# Nanobody Mutations Against a Short-Chain Dehydrogenase/Reductase

The target is a short-chain dehydrogenase/reductase (SDR) from Pseudomonadota, and the binder is a nanobody. Residues are numbered sequentially along each chain as shown.

Target sequence: MNRTSKKVAVIAGVGEGLGQAIARRFAPDYHVVMFARDLEKLQGYAAQLREAGGEATGMKVDLRVEREIVEALATIEQEIGPIEVAVYNAGAQHRKPLLEISGDAFEKVWRLGAFGAFVFGREAVRHMEPRGKGTILFTGATSSLRGGANFGAFAAAKFATRAVIQSIAREFGPKGIHAATVIIDGAVNMPAIHRLFPDLAKSMPPDGMLSTDEVAETYYQIHRQHRSAWTLEADLRPYSEKF

Starting nanobody sequence: QVQLVESGGGLVQAGDSLRLSCAASGRTYSIFLSAWFRQAPGKEREFVAAIFIDYGSTYYADSVRGRFTISKDNAKNTVNLRMNSLKSEDTAIYYCAAATKSLDWGSSSNVPFNYWGQGTQVTVSS

The predicted pose of the binder on its target:
Amino acid sequence: MNRTSKKVAVIAGVGEGLGQAIARRFAPDYHVVMFARDLEKLQGYAAQLREAGGEATGMKVDLRVEREIVEALATIEQEIGPIEVAVYNAGAQHRKPLLEISGDAFEKVWRLGAFGAFVFGREAVRHMEPRGKGTILFTGATSSLRGGANFGAFAAAKFATRAVIQSIAREFGPKGIHAATVIIDGAVNMPAIHRLFPDLAKSMPPDGMLSTDEVAETYYQIHRQHRSAWTLEADLRPYSEKF
Amino acid sequence: QVQLVESGGGLVQAGDSLRLSCAASGRTYSIFLSAWFRQAPGKEREFVAAIFIDYGSTYYADSVRGRFTISKDNAKNTVNLRMNSLKSEDTAIYYCAAATKSLDWGSSSNVPFNYWGQGTQVTVSS
């Protein structure tokens, strides 16, 4: 029996917000594989995607642990199907005055936000490169572009992921691998905003925050771009924001 | 953990401008959302304006949109409210409020703004 008729989109870092929206956007065309630490939540997300007619798998992966990332991507290739899309959407927000950032905290932020992204991107390329085909997307933030006060650790990690994507694009773009950063440069309209801040939610102009579904559409459209006009970096913000 | 102190209130004439300031101290780096609220005598406290500290995105109640501007100064840990074209209806005690990210965010779902200042009086005479 042939087990691999459908290609895989793997999303690392799936919660109730953007990661889930990305998974939902790729589910019509791909077997979606989701990485996070909370397998019970992932199984719920996968069930929702299957109920909507998609193929989905949750895998418990600690994105701070190199071996777990390496083994998870190899397992997908061996047991589910060829990885055509790989999205790294994980990161730990961190805000502290520079003089209060411990080395331990810096390393922890770096390990999830930069090291995990590097390992994920490297292994995605390892599997895609023999096929000459694949898309790798890293979720960025305002801190990918600017090191704001109190964001020294978080910005260091986000700048590093931009650097990794740029290296992948230069080295493997000619070999058919599309690597890009999608910078989320504004407030994301997450369900928690409406629960926790109803007065704020009432005051917003129409479309005043980034729609998770519309942001996820950008990820999908970048993946579908013709190779003669690939995006390297996109910066997304609501139409109503001054910057 | 976080303390908020408003300043800049006072008595002004209709049509005047006024600038309120909210000084934050303590663990100010944990603040991700700051807001101004106001309460007129005999009325419920109402939302005025908010700013997301990280992105700078701003939001306003309809009654003040176009007249009031919220801004931040991260170096001074202040959030300011510039109030132009003041009306007698703007007379109220103005409160600064802040929401923080905590390690236990997911467990604090009942009260969105967890730090409040003592308020500053703004009186607009006609």

The structures and the binding effects described here all come from computer prediction, not measurement, and real binding may differ.

1. How should P112Y change binding relative to the working design, which at this point is the starting nanobody? The mutation is predicted to impair it, so P112 stays. Position 112 is in CDR3, where the binder's proline rests against L196 and F197 of the target. With tyrosine there, the model no longer places the residue with confidence, so no replacement contacts can be read. One possible reason is size: tyrosine is much bulkier than proline and may not fit in the same space.

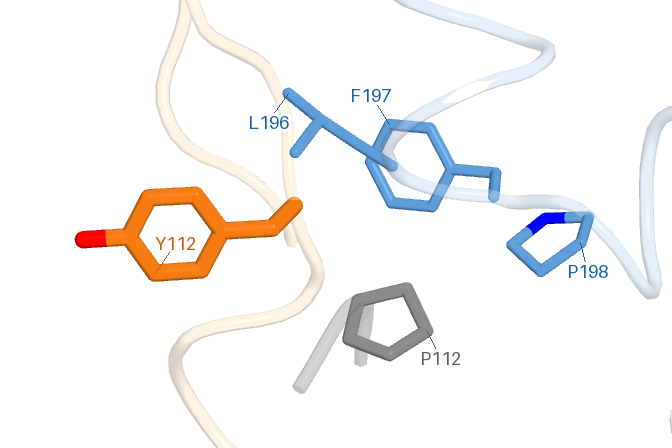
Close-up of P112Y, with the old side chain in gray, the new one in orange and target residues L196, F197 and P198 in blue. Only one of the repeated predictions is pictured each time, with dashes for its possible hydrogen bonds; only those that persist from model to model count as bonds in the text.

2. True or false: with F32H, the binder no longer binds the target as well as the working design? False, by prediction; it should bind about as well, and without a gain the mutation is not carried forward. F32 is in CDR1 and lies against the target's F197. In the model, histidine gives up that contact and only grazes the target's R95, while the binder as a whole shifts its position. Histidine is smaller and more polar than phenylalanine but still aromatic, which may be part of why the swap is tolerated. The contacts alone would have suggested a loss.

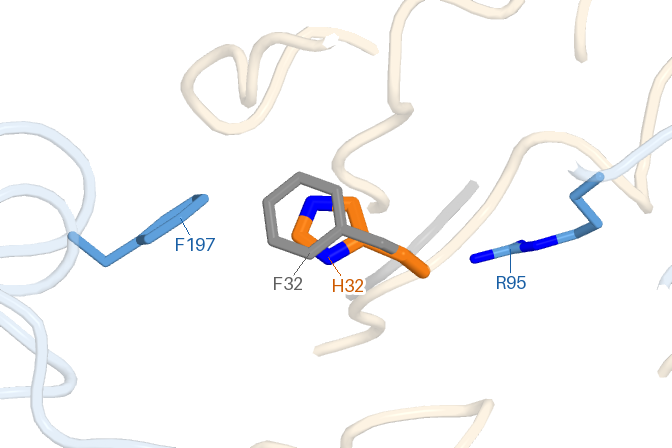
Close-up of F32H, with target residues R95 and F197.

3. Is the double mutant Y55E + G56L likely to gain or lose affinity for the target? It is likely to lose affinity, according to the prediction, and the working design is unchanged. Both positions are in CDR2. Y55 sits against T142, G186 and A187 of the target, while G56 makes only slight contact with the target's E241. Neither new residue is placed with confidence. Two acidic target residues, D185 and E241, are close to this loop, so a glutamate here probably meets like charge. Because the two mutations were tried together, the share of each in the predicted loss is unknown.

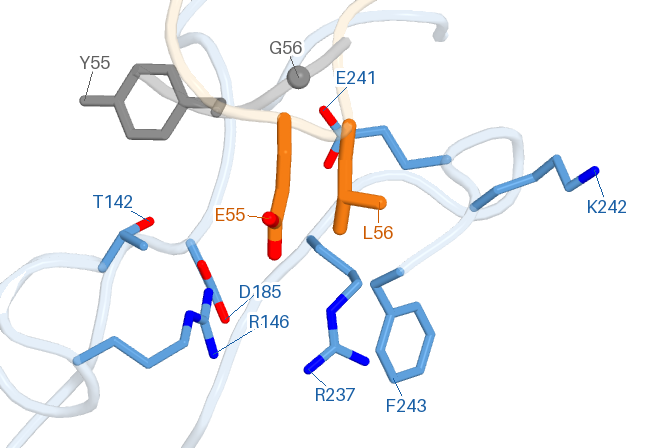
Close-up of Y55E + G56L laid onto the earlier design's pose, with target residues T142, R146, D185, R237, E241, K242 and F243.

4. Better, worse or tie: which tag fits F32P + S57D? Worse, as predicted, so neither mutation is kept. F32, in CDR1, contacts the target's F197, and S57, in CDR2, hydrogen-bonds to the target's E241. After the change, the model gives no reliable placement for either residue. The aspartate at 57 puts a negative charge where the serine had been bonding to a negatively charged glutamate, so repulsion is a reasonable suspect. The proline also removes an aromatic ring, and the pair cannot show which change matters more.

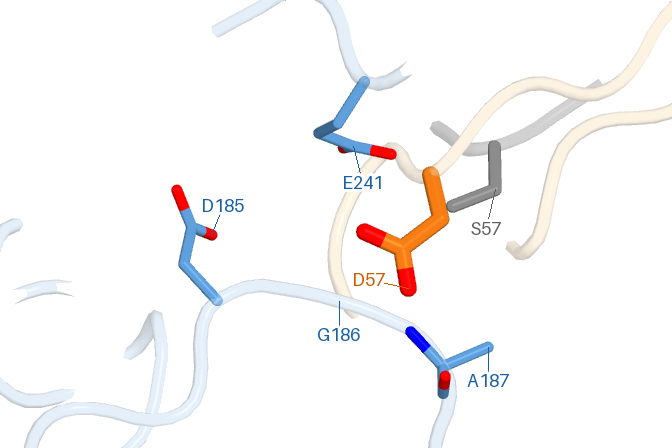
Close-up of S57D, from the F32P + S57D variant, with target residues D185, G186, A187 and E241.

5. Gain, loss or no change from Y59F? No change is the prediction, and Y59 stays in the working design. This CDR2 tyrosine touches L200, M204 and P205 of the target, and its side chain hydrogen-bonds to the backbone of the target's G208. Phenylalanine lacks the hydroxyl group, so that bond goes, along with the contact to P205. It still reaches L200 and M204 and adds M209. The surroundings are largely nonpolar, which may be why an aromatic ring without a hydroxyl does about as well.

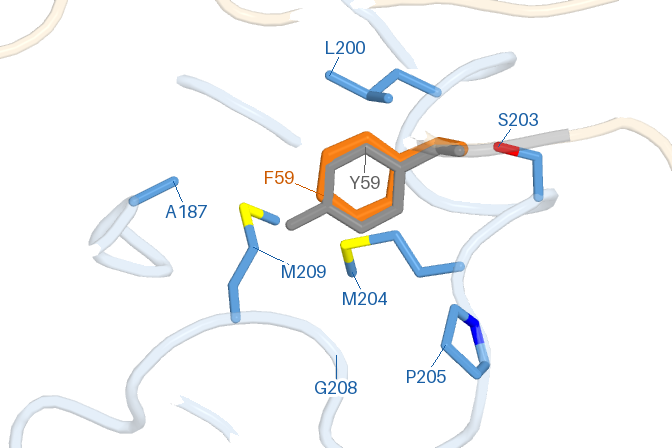
Close-up of Y59F, with target residues A187, L200, S203, M204, P205, G208 and M209.

6. What binding outcome is expected from S108N + F113Y, relative to the working design? An improvement is predicted, and both mutations join the working design. Both residues are in CDR3. S108 has only a faint contact with the target's L196, and N108 has no lasting contact at all. At 113, the aromatic ring rests on the target's F197 before and after. Tyrosine keeps the ring and adds a hydroxyl group, but the listed contacts do not show why the pair should do better, nor which of the two is responsible.

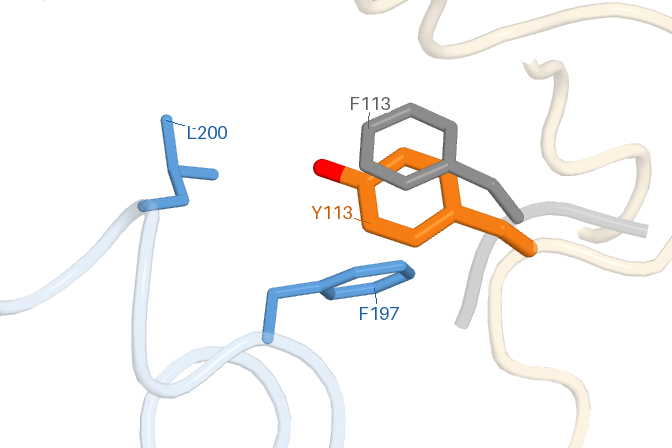
Close-up of F113Y, from the S108N + F113Y variant, with target residues F197 and L200.

7. True or false: with F32R, the binder no longer binds as well as the working design? True, by prediction; it should bind less well, and F32 is kept. The phenylalanine's contact with the target's F197 gives way to an arginine that the model cannot place confidently. The target's own R95 is nearby, so a second positive charge may be unwelcome. Histidine, tried earlier at this position, is usually mostly uncharged and keeps an aromatic ring, and it was predicted to hold level.

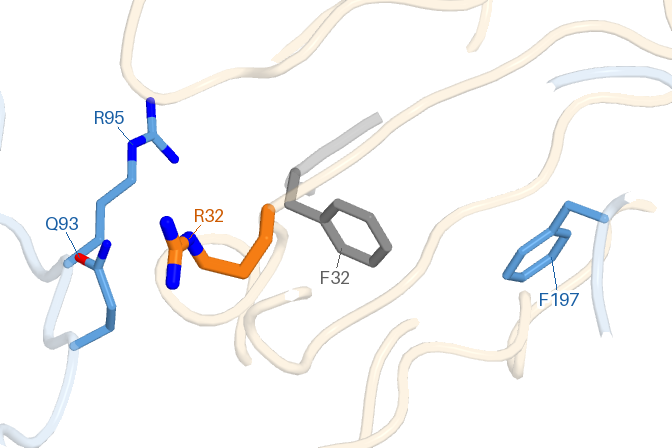
Close-up of F32R, with target residues Q93, R95 and F197.

8. Is D104S likely to gain or lose affinity? Probably neither; affinity is expected to hold, and D104 remains. This CDR3 residue has no lasting contact with the target, either as aspartate or as serine. Removing its negative charge therefore disturbs no visible interaction, which fits the predicted tie.

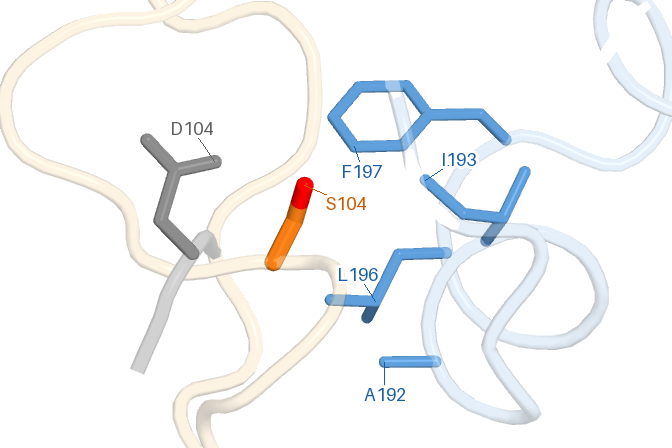
Close-up of D104S, with the old binder laid onto the new pose and target residues A192, I193, L196 and F197.

9. Better, worse or tie for Y55R? Better, according to the prediction, and R55 enters the working design. The CDR2 tyrosine it replaces lies against G186 and A187 of the target. The arginine forms salt bridges with the target's D185 and E241, hydrogen-bonds to T142, and still touches G186. It also comes near the target's R146, a like charge that should count against it. The binder shifts: D54 makes closer contact with the target's R95, while F47 loses L200 and F52 loses A187 and M209. The likeliest reason for the predicted gain is that a positive side chain suits this acidic patch.

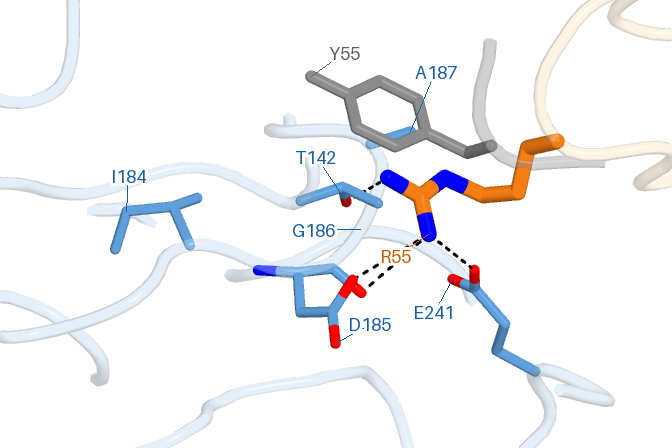
Close-up of Y55R, with target residues T142, I184, D185, G186, A187 and E241.

10. Gain, loss or no change from S30G? No change is predicted, and S30 stays. Position 30 is in CDR1, where the serine's backbone, not its side chain, hydrogen-bonds to the target's R95. With glycine, that bond is lost and only a slight contact with R95 remains. The predicted tie suggests that this single bond contributes little, perhaps because other CDR1 residues also engage R95.

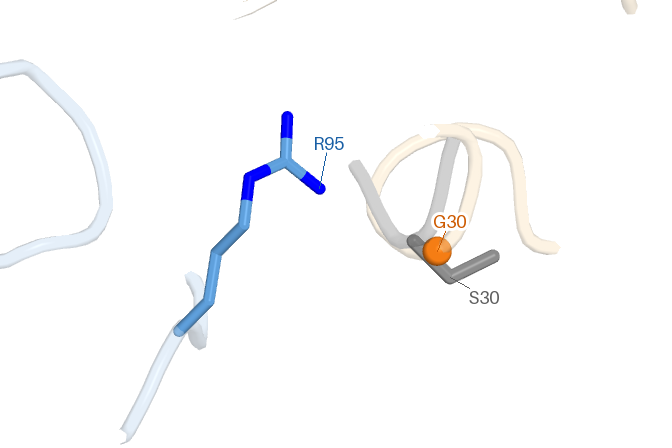
Close-up of S30G, with target residue R95.

11. How should Y29W compare with the working design? It is predicted to bind better, and W29 is carried forward. This CDR1 residue lies against K96 and P97 of the target, and its backbone hydrogen-bonds to R95. All of these contacts are the same with tryptophan. Elsewhere, R55 loses its contact with G186. The contact list therefore does not explain the predicted gain, though tryptophan's larger aromatic surface may cover K96 and P97 more fully.

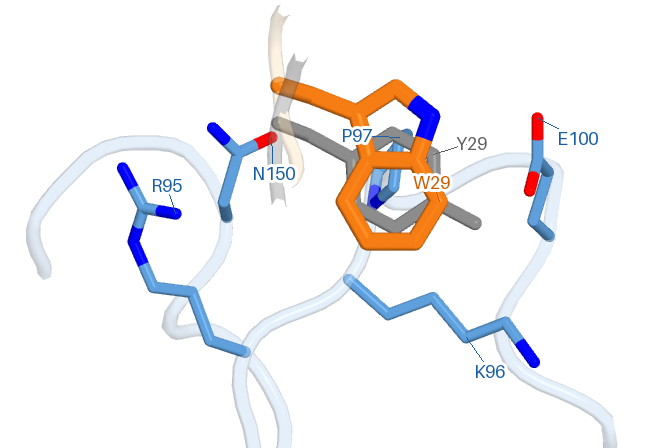
Close-up of Y29W, with target residues R95, K96, P97, E100 and N150.

12. True or false: with R55Y, which restores the original tyrosine, the binder no longer binds as well as the working design? True, by prediction, and by a large margin, so R55 stays. The tyrosine goes back to G186 and A187 of the target, but the salt bridges to D185 and E241 and the hydrogen bond to T142 disappear. S57 regains a hydrogen bond to E241 and F52 regains A187, while Y59 loses P205. These small recoveries do not appear to make up for the lost charge pairing. Together with the earlier Y55R trial, this tests position 55 alone in both directions, and arginine is favored each time.

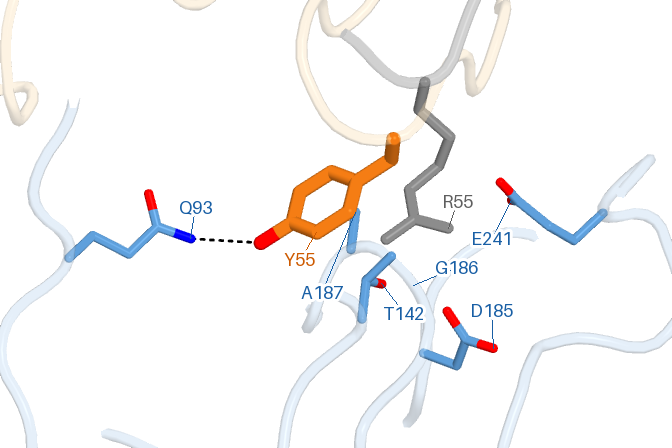
Close-up of R55Y, with target residues Q93, T142, D185, G186, A187 and E241.

13. Is L103F likely to gain or lose affinity? Likely neither; the prediction is that affinity holds, and L103 is retained. In CDR3, the leucine touches I193 and F197 of the target. The phenylalanine turns to Q93 and R95 instead, and R55 picks up G186 again. One set of contacts is exchanged for another, which is consistent with a predicted tie.

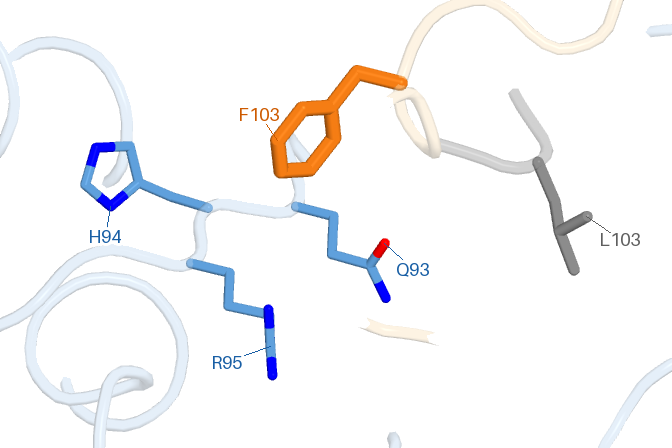
Close-up of L103F, with the old binder laid onto the new pose and target residues Q93, H94 and R95.

14. Better, worse or tie for F52V + A99L? Worse, and by a wide margin in the prediction, so both mutations are dropped. F52, in CDR2, covers L200 and M204 of the target; valine, which is smaller and not aromatic, reaches only A187. A99, in CDR3, touches F197; leucine spreads over I193, L196 and F197. The binder shifts, and Y59 loses L200 while Y113 loses F197. The bulkier residue at 99 may push its neighbors out of place, but with F52 shortened at the same time, the blame cannot be divided.

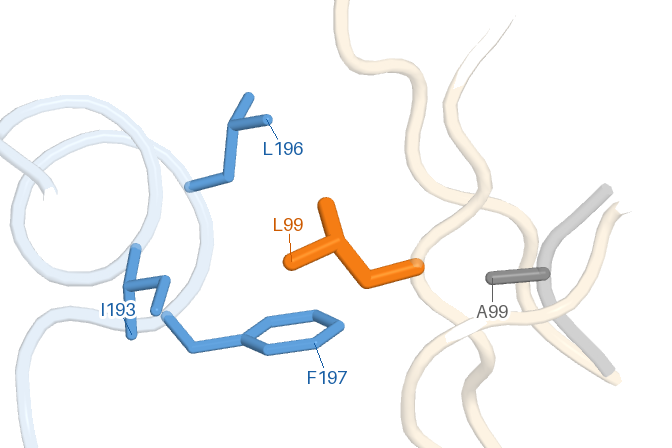
Close-up of A99L, from the F52V + A99L variant, with target residues I193, L196 and F197.

15. Gain, loss or no change from A99S? A gain is predicted, and S99 becomes part of the working design. Both the alanine and the serine sit against the target's F197, and no other contact is seen to change. Serine is nearly as small as alanine and adds a polar hydroxyl group, but the contacts do not show how that would help.

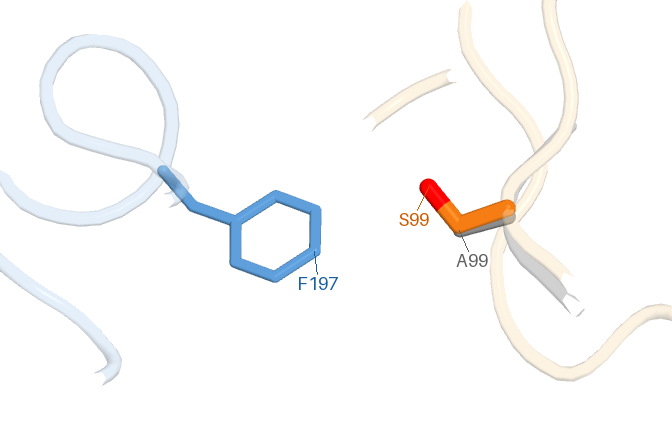
Close-up of A99S, with target residue F197.

The best design overall is the last working design, which carries Y29W, Y55R, A99S, S108N and F113Y. It is predicted to bind far better than the starting nanobody.

Final nanobody sequence: QVQLVESGGGLVQAGDSLRLSCAASGRTWSIFLSAWFRQAPGKEREFVAAIFIDRGSTYYADSVRGRFTISKDNAKNTVNLRMNSLKSEDTAIYYCAASTKSLDWGSNSNVPYNYWGQGTQVTVSS

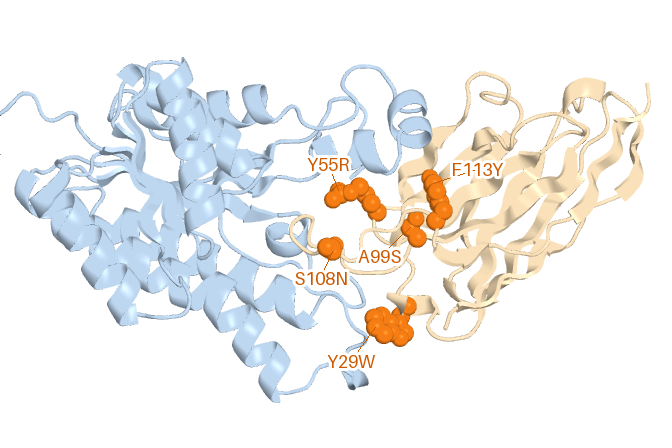
The whole final complex, with the target in pale blue, the binder in pale orange and the side chains that differ from the start as orange spheres.

What does this target want from a binder? The predictions favor matching two kinds of surface. The first is charged. Position 55 should be arginine, facing the target's D185 and E241; tyrosine is predicted to be weaker there, and glutamate did poorly, though only alongside G56L. An acidic residue at 57 also looks unwise near E241, with the doubt that S57D was tried only with F32P. D54, never varied, pairs with the target's R95 and seems worth keeping.

The second surface is nonpolar, centered on F197, L196 and L200. Position 32 favors an uncharged aromatic: histidine is expected to match phenylalanine, while arginine is not. Position 59 accepts tyrosine or phenylalanine. Position 112 favors proline over tyrosine. Position 99 favors a small residue, serine ahead of alanine, and leucine is suspect but untested alone. F52 is probably best left large and aromatic, with the same caution. Tyrosine at 113 looks good, though it arrived together with N108.

At the edge, position 29 favors a broad aromatic, tryptophan over tyrosine, beside K96 and P97. Positions 30, 103 and 104 tolerated the one change tried at each, so the predictions give little reason to prefer either residue there.